# Substitutions in a minibinder against a putative amidase domain-containing protein

The target was a putative amidase domain-containing protein from Bacilli, possibly a single domain of it.

Target sequence: MPTYNRMAAVAYANRWWDSFNPEYPVFRDDCTNFISQCLRAGGAPMRGAPNRGQGWWMIGQPERWSYSWSVAHSLRWYLETSTQGLRATRVSSASELQLGDVIFYDFTGDGRIDHSTIVTRIEQGVPYVNAHTSNSSDRIYTYEDSSAYTPNMQYYYYHIEDEF

Starting minibinder sequence: QISEEELEAVFKIIEALEQEQEKIGEEAQKSPSGKLSASQKKMVRSLQAMIQFLWDKYGDALDEKYFQ

The two are predicted to dock like this:
């Protein structure tokens, strides 16, 4: 069974956090495109092309992608509902996360996911993350130093399943 | 062309759909498995399809008004 290569995903996140891989499109709001690239580097299979509302996929010629590839809210719900390939389990705390897992952020607490990050280091149960928009490397997961942070911030922790 | 009133109504509809997804997620968290049932997954995906349709149609205007 193909498995999620967490170290490959982390290596990708560390290579590209401050630049753009020319094999992929660049978006104005690139955070989820970056996370999707990391998951793909970890071996996550694409599914559902060419239906933009189904699956998780990206093709280069012509350049097209699913909503779940590029939109944080869509990726969160794809991970929650997927039964094949790229799948995840929501966990209740950051201490349950492993390298290559994903965190979604609702900065205002209104139920809309605004941002996504990938865990690249864990120290004493505390995850540190990489992200695009704004480009971040080895950043503490809480984002308390972000100008977007509010007291109503909600975190959604997703453990990527080890088997596809 | 969309009026400001129509755009505000669309945004409120999107917010309501997203809140319904979150309600379903909270219900699943309370279940013994903590996971969405098959029927809950279908409902979340249907809600997502509605949200994506509205973004496809109004996304440029919504981005300019609410996310710039």
């Amino acid at each position: 069974m193909p498995t999620y290569n967490r170290m490959a995903a982390v290596a990708y996140a560390n290579r590209w956090w401050d630049s753009f891989n020319p094999e992929y499109p660049v978006f104005r709001d690139d955070c989820t495109n970056f996370i999707s690239q990391c998951l793909r580097a970890g071996g996550a299979p694409m599914r559902g092309a060419p239906n933009r509302g189904q699956g998780w996929w990206m093709i280069g010629q012509p350049e097209r992608w699913s909503y779940s590839w590029s939109v944080a809210h869509s990726l969160r719900w794809y991970l929650e509902t997927s039964t094949q390939g790229l799948r995840a389990t929501r966990v209740s705390s950051a201490s349950e996360l492993q390298l290559g897992d994903v965190i979604f952020y609702d900065f205002t607490g209104d139920g809309r996911i605004d941002h996504s990050t990938i865990v690249t280091r864990i120290e004493q149960g505390v995850p540190y993350v990489n992200a695009h928009t704004s480009n971040s490397s080895d950043r503490i997961y809480t984002y308390e130093d972000s100008s977007a942070y509010t007291p109503n911030m909600q975190y959604y922790y997703y453990h990527i399943e080890d088997e596809f | 062309q969309i009026s400001e009133e129509e755009l505000e109504a669309v945004f409120k509809i999107i917010e309501a759909l997203e809140q319904e997804q979150e309600k379903i997620g909270e219900e699943a968290q309370k279940s013994p498995s903590g996971k969405l049932s098959a029927s809950q997954k279908k409902m979340v995906r249907s809600l997502q399809a509605m949200i994506q349709f509205l973004w496809d149609k109004y996304g440029d205007a919504l981005d300019e008004k609410y996310f710039q």

All structures and outcomes were computed predictions, with nothing measured in a laboratory.

## R45->G

The substitution R45->G, in binder helix 2, made no appreciable difference to the calculation. Neither this variant nor the starting design could be placed reliably on the target. The starting design remained the template, the best design so far and the base for the next variant.

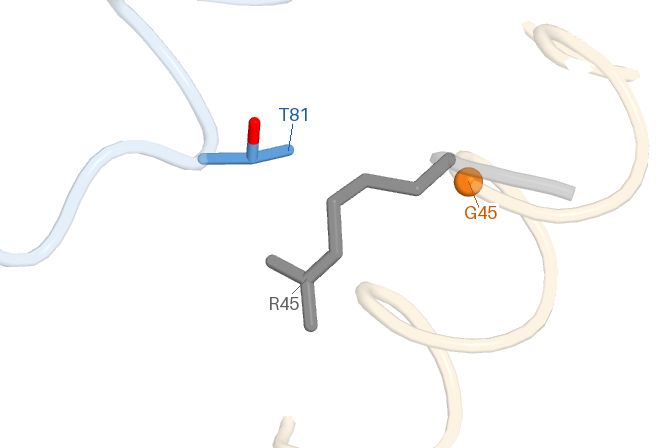
R45->G is shown near target T81, with the old side chain in gray, the new one in orange and target residues in blue. Only one of the repeated predictions is pictured each time, with dashes for its possible hydrogen bonds; some don't hold up in repeat predictions, and the text doesn't count them.

## L36->H and R45->H

The variant combining L36->H in a binder loop with R45->H in helix 2 was disfavored. With the binding position uncertain both before and after, no contact explained the decline.

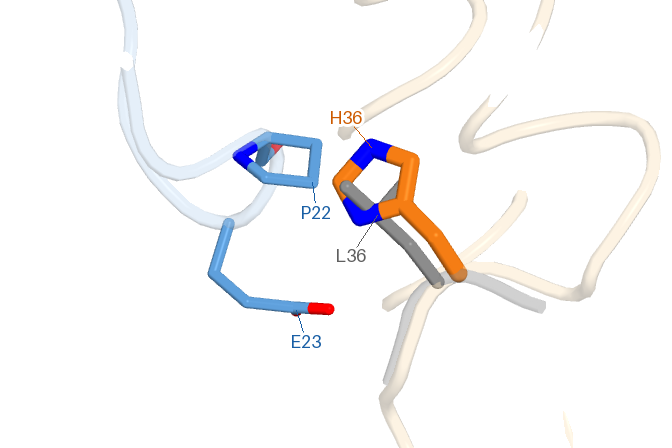
L36->H is shown near target P22 and E23, with the old binder laid onto the new pose.

## Q29->H

With Q29->H in helix 1, the modelled interaction became far stronger. The binder now took a defined position, with its H29 lying against target R90 and S92 and hydrogen bonding to S92. Histidine offers a flat ring and hydrogen-bonding nitrogens in one compact group, which may suit a site pairing arginine with serine. This variant became the template.

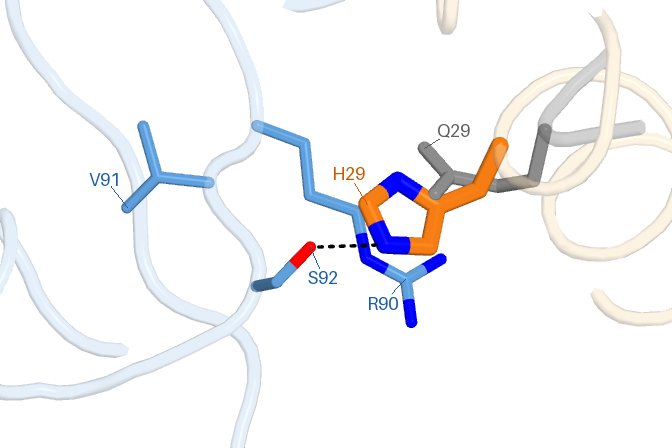
Q29->H is shown with target R90, V91 and S92.

## E22->D

Shortening an acidic side chain in helix 1 through E22->D weakened the modelled interaction. Binder E22 had formed a salt bridge with target R76, and had both hydrogen bonded to and rested against target Y156. D22 kept the polar bonds but lay against target G111 instead. Helix 2 gained contacts, while binder E18 lost its packing with target R112 and binder Q21 its hydrogen bond to target W77. Reaching the same partners with a shorter chain may have disturbed these neighbors.

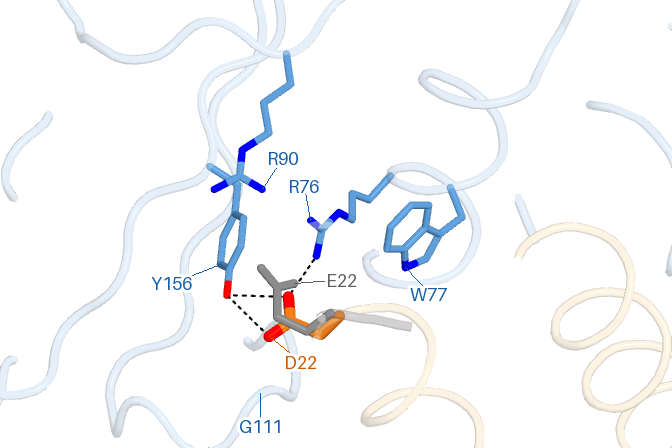
E22->D is shown with target R76, W77, R90, G111 and Y156.

## E22->V and K35->Q

The calculation strongly disfavored E22->V paired with the loop substitution K35->Q. Valine touched target G111 but could not replace the bonds to target R76 and Y156. The binder shifted, and its H29 lost contact with target S92. Binder position 35 only grazed target T89 in either form, so the missing glutamate was the likelier cause, although neither substitution was tested alone.

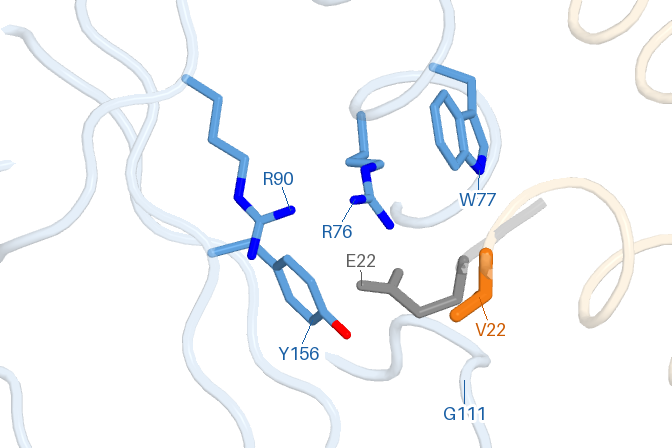
E22->V is shown with target R76, W77, R90, G111 and Y156.

## G25->Y and K35->S

Together, G25->Y in helix 1 and K35->S in the loop made the modelled interaction much weaker. Binder G25 had sat just within reach of target W77 and R90. The tyrosine pressed against W77, and the serine hydrogen bonded to target E80 and R90. However, the binder moved, separating its E18 from target R112 and breaking the hydrogen bond between its Q21 and target H73. The bulky ring may have made room for itself at the expense of existing contacts.

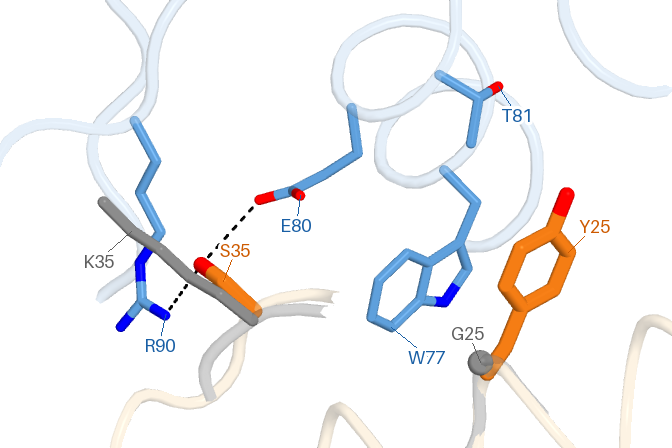
G25->Y and K35->S are shown with target W77, E80, T81 and R90, with the old binder laid onto the new pose.

## Q21->L and I51->K

Q21->L in helix 1, combined with I51->K in helix 2, was heavily disfavored. Binder Q21 had hydrogen bonded to target H73 and W77 and leaned on the tryptophan, whereas binder I51 had scarcely reached H73. The variant could not be placed reliably. Leucine's inability to form those bonds was a plausible cause, but the added lysine charge could also have contributed.

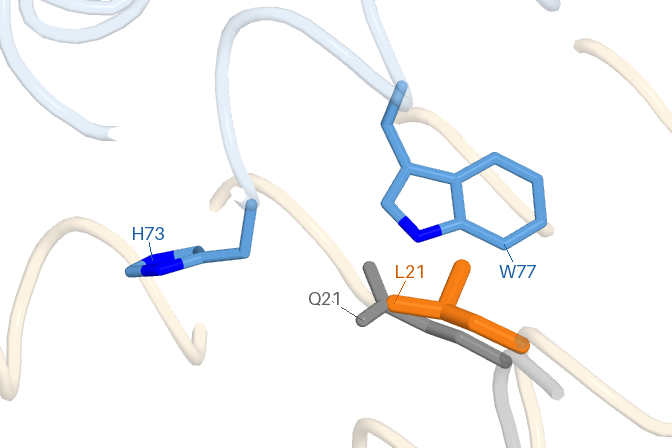
Q21->L is shown with target H73 and W77.

## Q19->I

The modelled interaction weakened sharply with Q19->I in helix 1. The glutamine had only brushed target D110, while isoleucine settled against target G111 and R112 and the binder shifted. Among other changes, binder E15 gained a salt bridge to R112, binder E18 lost its packing there, and binder Q21 lost its hydrogen bond to target W77. A branched hydrophobic group beside this polar target loop may have drawn the helix into a poorer position.

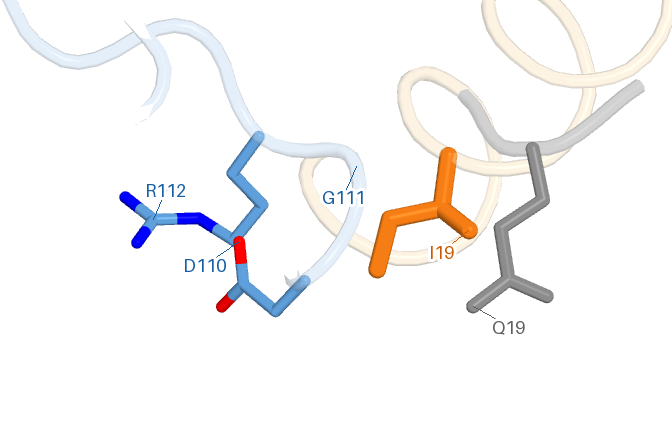
Q19->I is shown with target D110, G111 and R112.

## E18->D

E18->D, in helix 1, was strongly disfavored by the calculation. The glutamate had rested against target H73 and R112, and with aspartate the binder had no dependable placement. Because the charge was unchanged, the loss probably reflected aspartate's shorter reach or its lower tendency to form a helix.

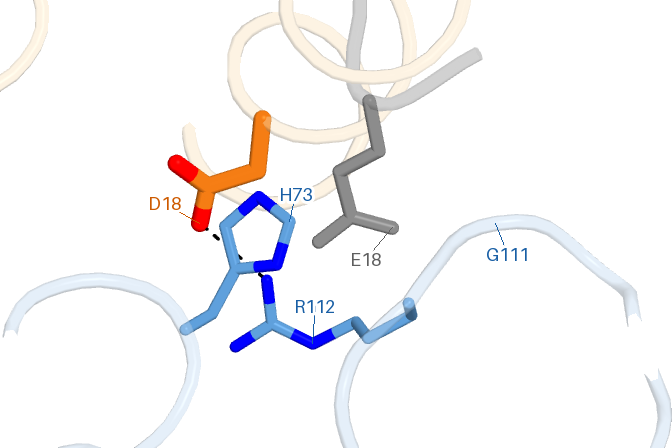
E18->D is shown with target H73, G111 and R112.

## G25->R and L36->Q

Combining G25->R with L36->Q gave a much weaker modelled interaction. In the template, G25 lightly touched target W77 and R90, and L36 lay against target E80. The variant's binding position was unresolved. A large positive side chain near target R90 could have caused crowding and repulsion, though this could not be separated from the loss of the leucine.

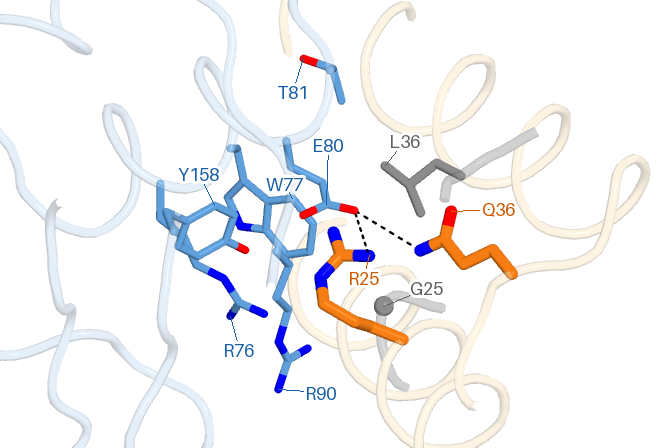
G25->R and L36->Q are shown with target R76, W77, E80, T81, R90 and Y158.

## E18->M

The calculation favored E18->M. Methionine lay against target H73 and R112, as glutamate had. Elsewhere, binder W55 gained contact with target Y67 and V71, while binder Q21 gave up its hydrogen bond to target W77. Taken with the aspartate result, this suggested that position 18 needed a long, flexible side chain for packing and did not need a negative charge. The new template carried M18 and H29.

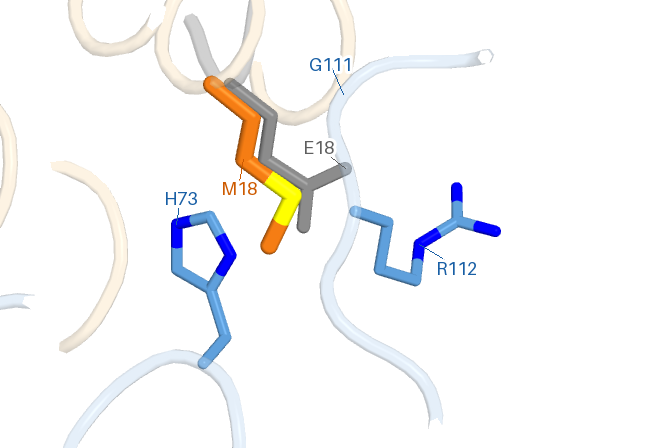
E18->M is shown with target H73, G111 and R112.

## Q21->N

Q21->N left the modelled interaction far weaker. The template's glutamine hydrogen bonded to target H73 and rested on target W77, whereas the variant found no reliable position. Asparagine keeps the amide but is one carbon shorter, so it may have been unable to serve both partners.

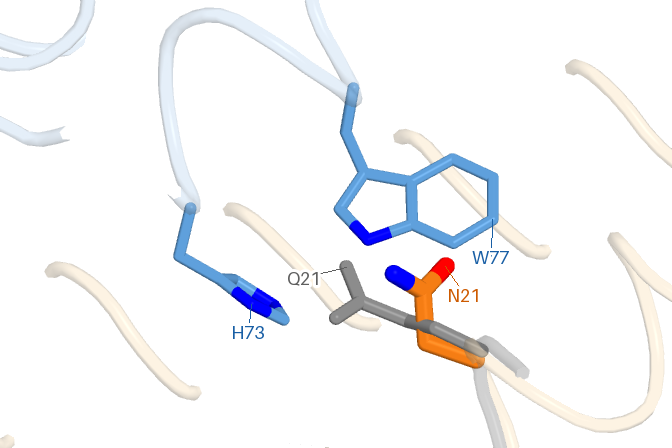
Q21->N is shown with target H73 and W77, with the variant laid onto the earlier design's pose.

## H29->R and W55->Y

The variant with H29->R in helix 1 and W55->Y in helix 2 was strongly disfavored. In this template, H29 contacted target R90 and hydrogen bonded to target E80. Arginine still touched R90, but lost the hydrogen bond and brought two positive charges together. Binder Y55 made no lasting contact where W55 had met target Y67 and V71. Either change could have accounted for the decline.

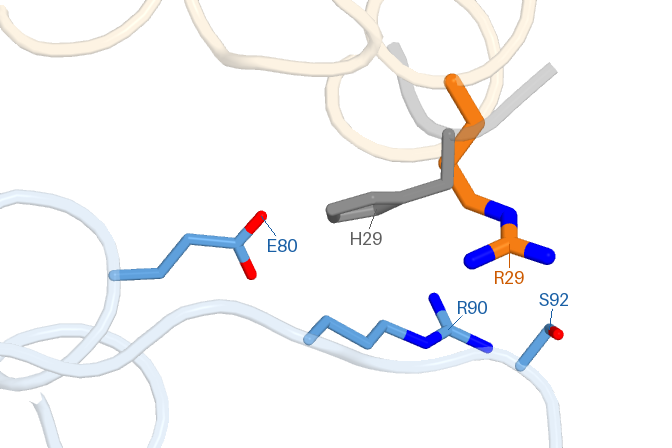
H29->R is shown with target E80, R90 and S92.

## A61->E

A61->E, in helix 2, was essentially neutral in the calculation. Neither side chain made a persistent contact with the target, which probably explained why the charge was tolerated. The template kept A61.

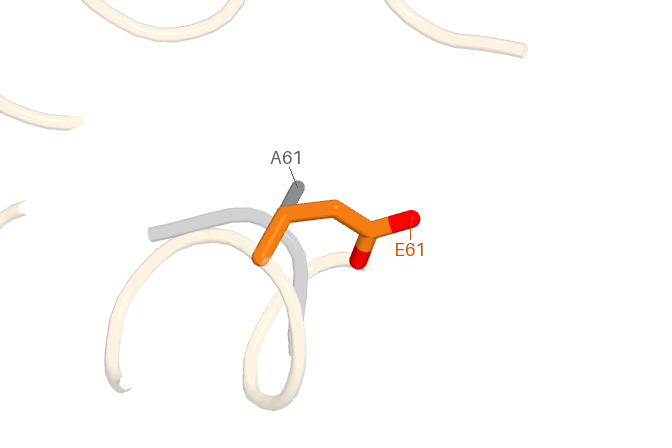
A61->E is shown, with no target residue close enough to be drawn.

## D56->S

The modelled interaction held about steady with D56->S in helix 2. The aspartate had lain against target Y67 and hydrogen bonded to it, while serine hardly reached it. A new hydrogen bond from binder Q52 to target S74 may have offset the loss. The substitution was not carried forward.

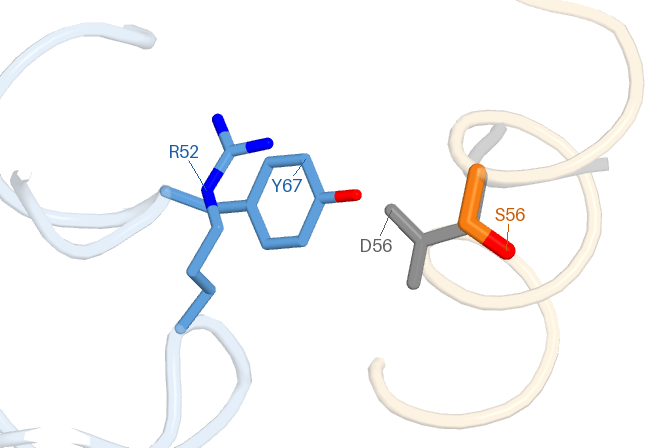
D56->S is shown with target R52 and Y67.

## S46->A and Q52->Y

S46->A and Q52->Y, both in helix 2, together strengthened the modelled interaction. Binder Q52 had contacted target Y67. The tyrosine spread across target G53, Y67 and S74 and hydrogen bonded to S74, while binder Q48 lost its own bond to that serine. Binder position 46 had no lasting target contact in either form. The broader aromatic contact was a plausible explanation, but alanine might also have stabilized the helix, and neither substitution was tested alone. Both entered the template.

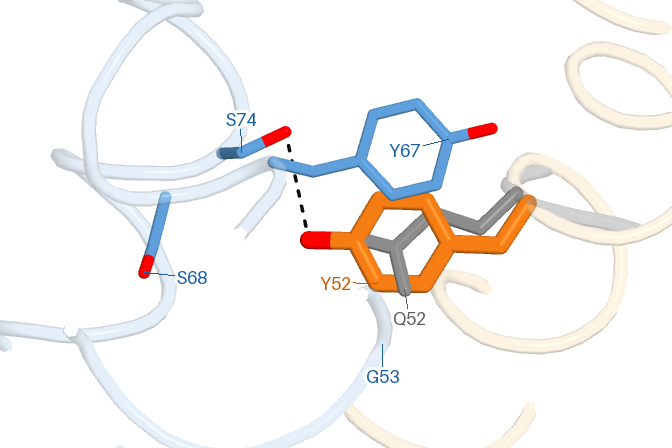
Q52->Y is shown with target G53, Y67, S68 and S74.

## W55->Y

On its own, W55->Y was neither favored nor disfavored. The smaller ring kept contact with target Y67 but not V71, and binder Y52 lost its hydrogen bond to target S74, so neither lost contact appeared essential. This pointed to H29->R as the main liability in the earlier pair, although the template had changed since then. W55 was retained.

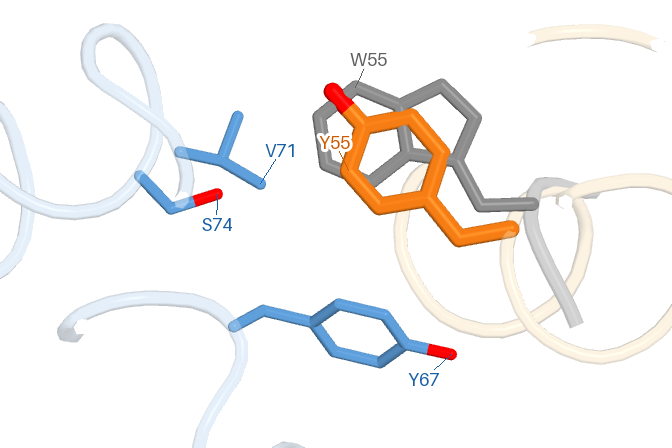
W55->Y is shown with target Y67, V71 and S74.

## G25->D

With G25->D, the modelled interaction became far weaker. Glycine had just skimmed target W77 and R90, and the variant could not be positioned with confidence, even though aspartate might have paired with that arginine. Variants with aromatic, positive and negative side chains here had all fared badly, suggesting a lack of space, though only this one isolated the position.

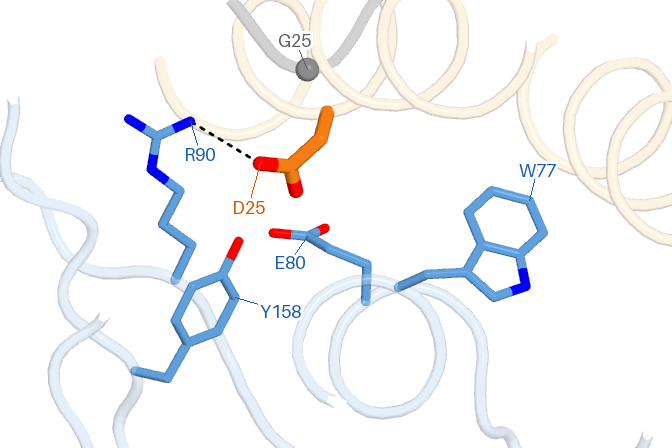
G25->D is shown with target W77, E80, R90 and Y158.

## R45->N

R45->N left the modelled interaction about the same. Binder R45 had rested against target T81 and hydrogen bonded to its backbone. Asparagine also touched and hydrogen bonded to T81, so arginine's length and charge seemed unnecessary. The template was unchanged.

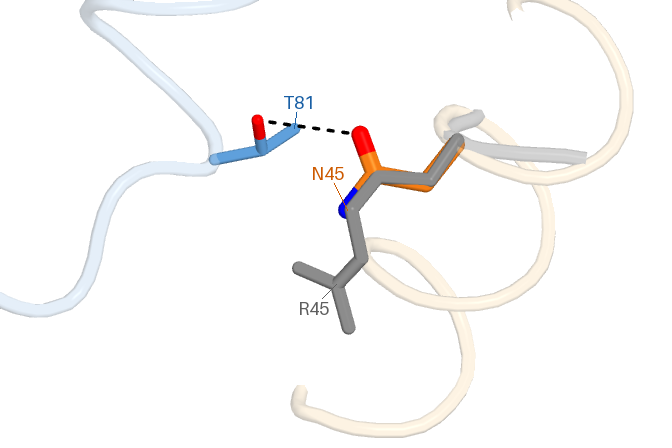
R45->N is shown with target T81.

## The final design and what the target wants

The best design carried E18->M, Q29->H, S46->A and Q52->Y. The calculation favored it far above the starting design, and its interface was predicted with confidence.

Final sequence: QISEEELEAVFKIIEALMQEQEKIGEEAHKSPSGKLSASQKKMVRALQAMIYFLWDKYGDALDEKYFQ

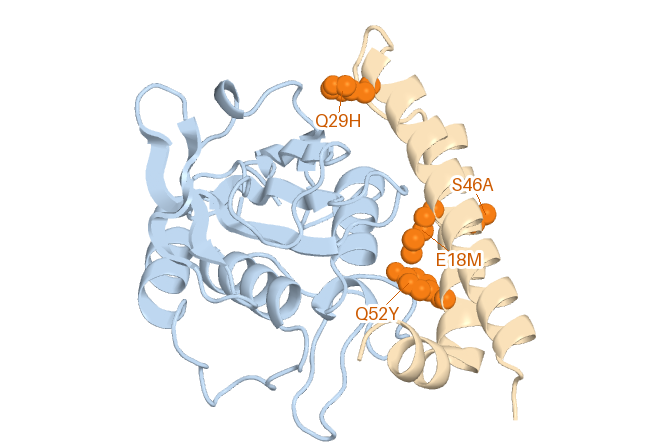
The whole final complex is shown with the target in pale blue, the binder in pale orange and the side chains that differ from the start as orange spheres.

The predictions were most demanding along binder helix 1. They favored histidine at 29 beside target R90 and S92, and a long side chain at 18, with methionine the best tried, against target H73 and R112. They also favored keeping glutamine at 21 for target H73 and W77, glutamate at 22 for target R76 and Y156, and glycine at 25 where the helix passed W77. Glutamine was preferred to isoleucine at 19, and in the final model it hydrogen bonded to the backbone of target D110. Binder E26 formed a salt bridge with target R90 but was never varied.

Binder helix 2 was more tolerant. The predictions favored tyrosine at 52, introduced with alanine at 46, over target G53, Y67 and S74. They accepted tryptophan or tyrosine at 55 and aspartate or serine at 56, both near Y67, and arginine or asparagine at 45 beside target T81.

The predictions argued against shortening binder residues 18, 21 or 22, even with the functional group preserved, and against adding a side chain at 25. Variants with hydrophobic replacements at 19, 21 or 22, or with arginine at 29 facing target R90, were also disfavored, although those at 21, 22 and 29 each included a second substitution. Added contacts did not rescue any variant in which the binder shifted, so the calculation appeared to favor better packing that left helix 1 in place.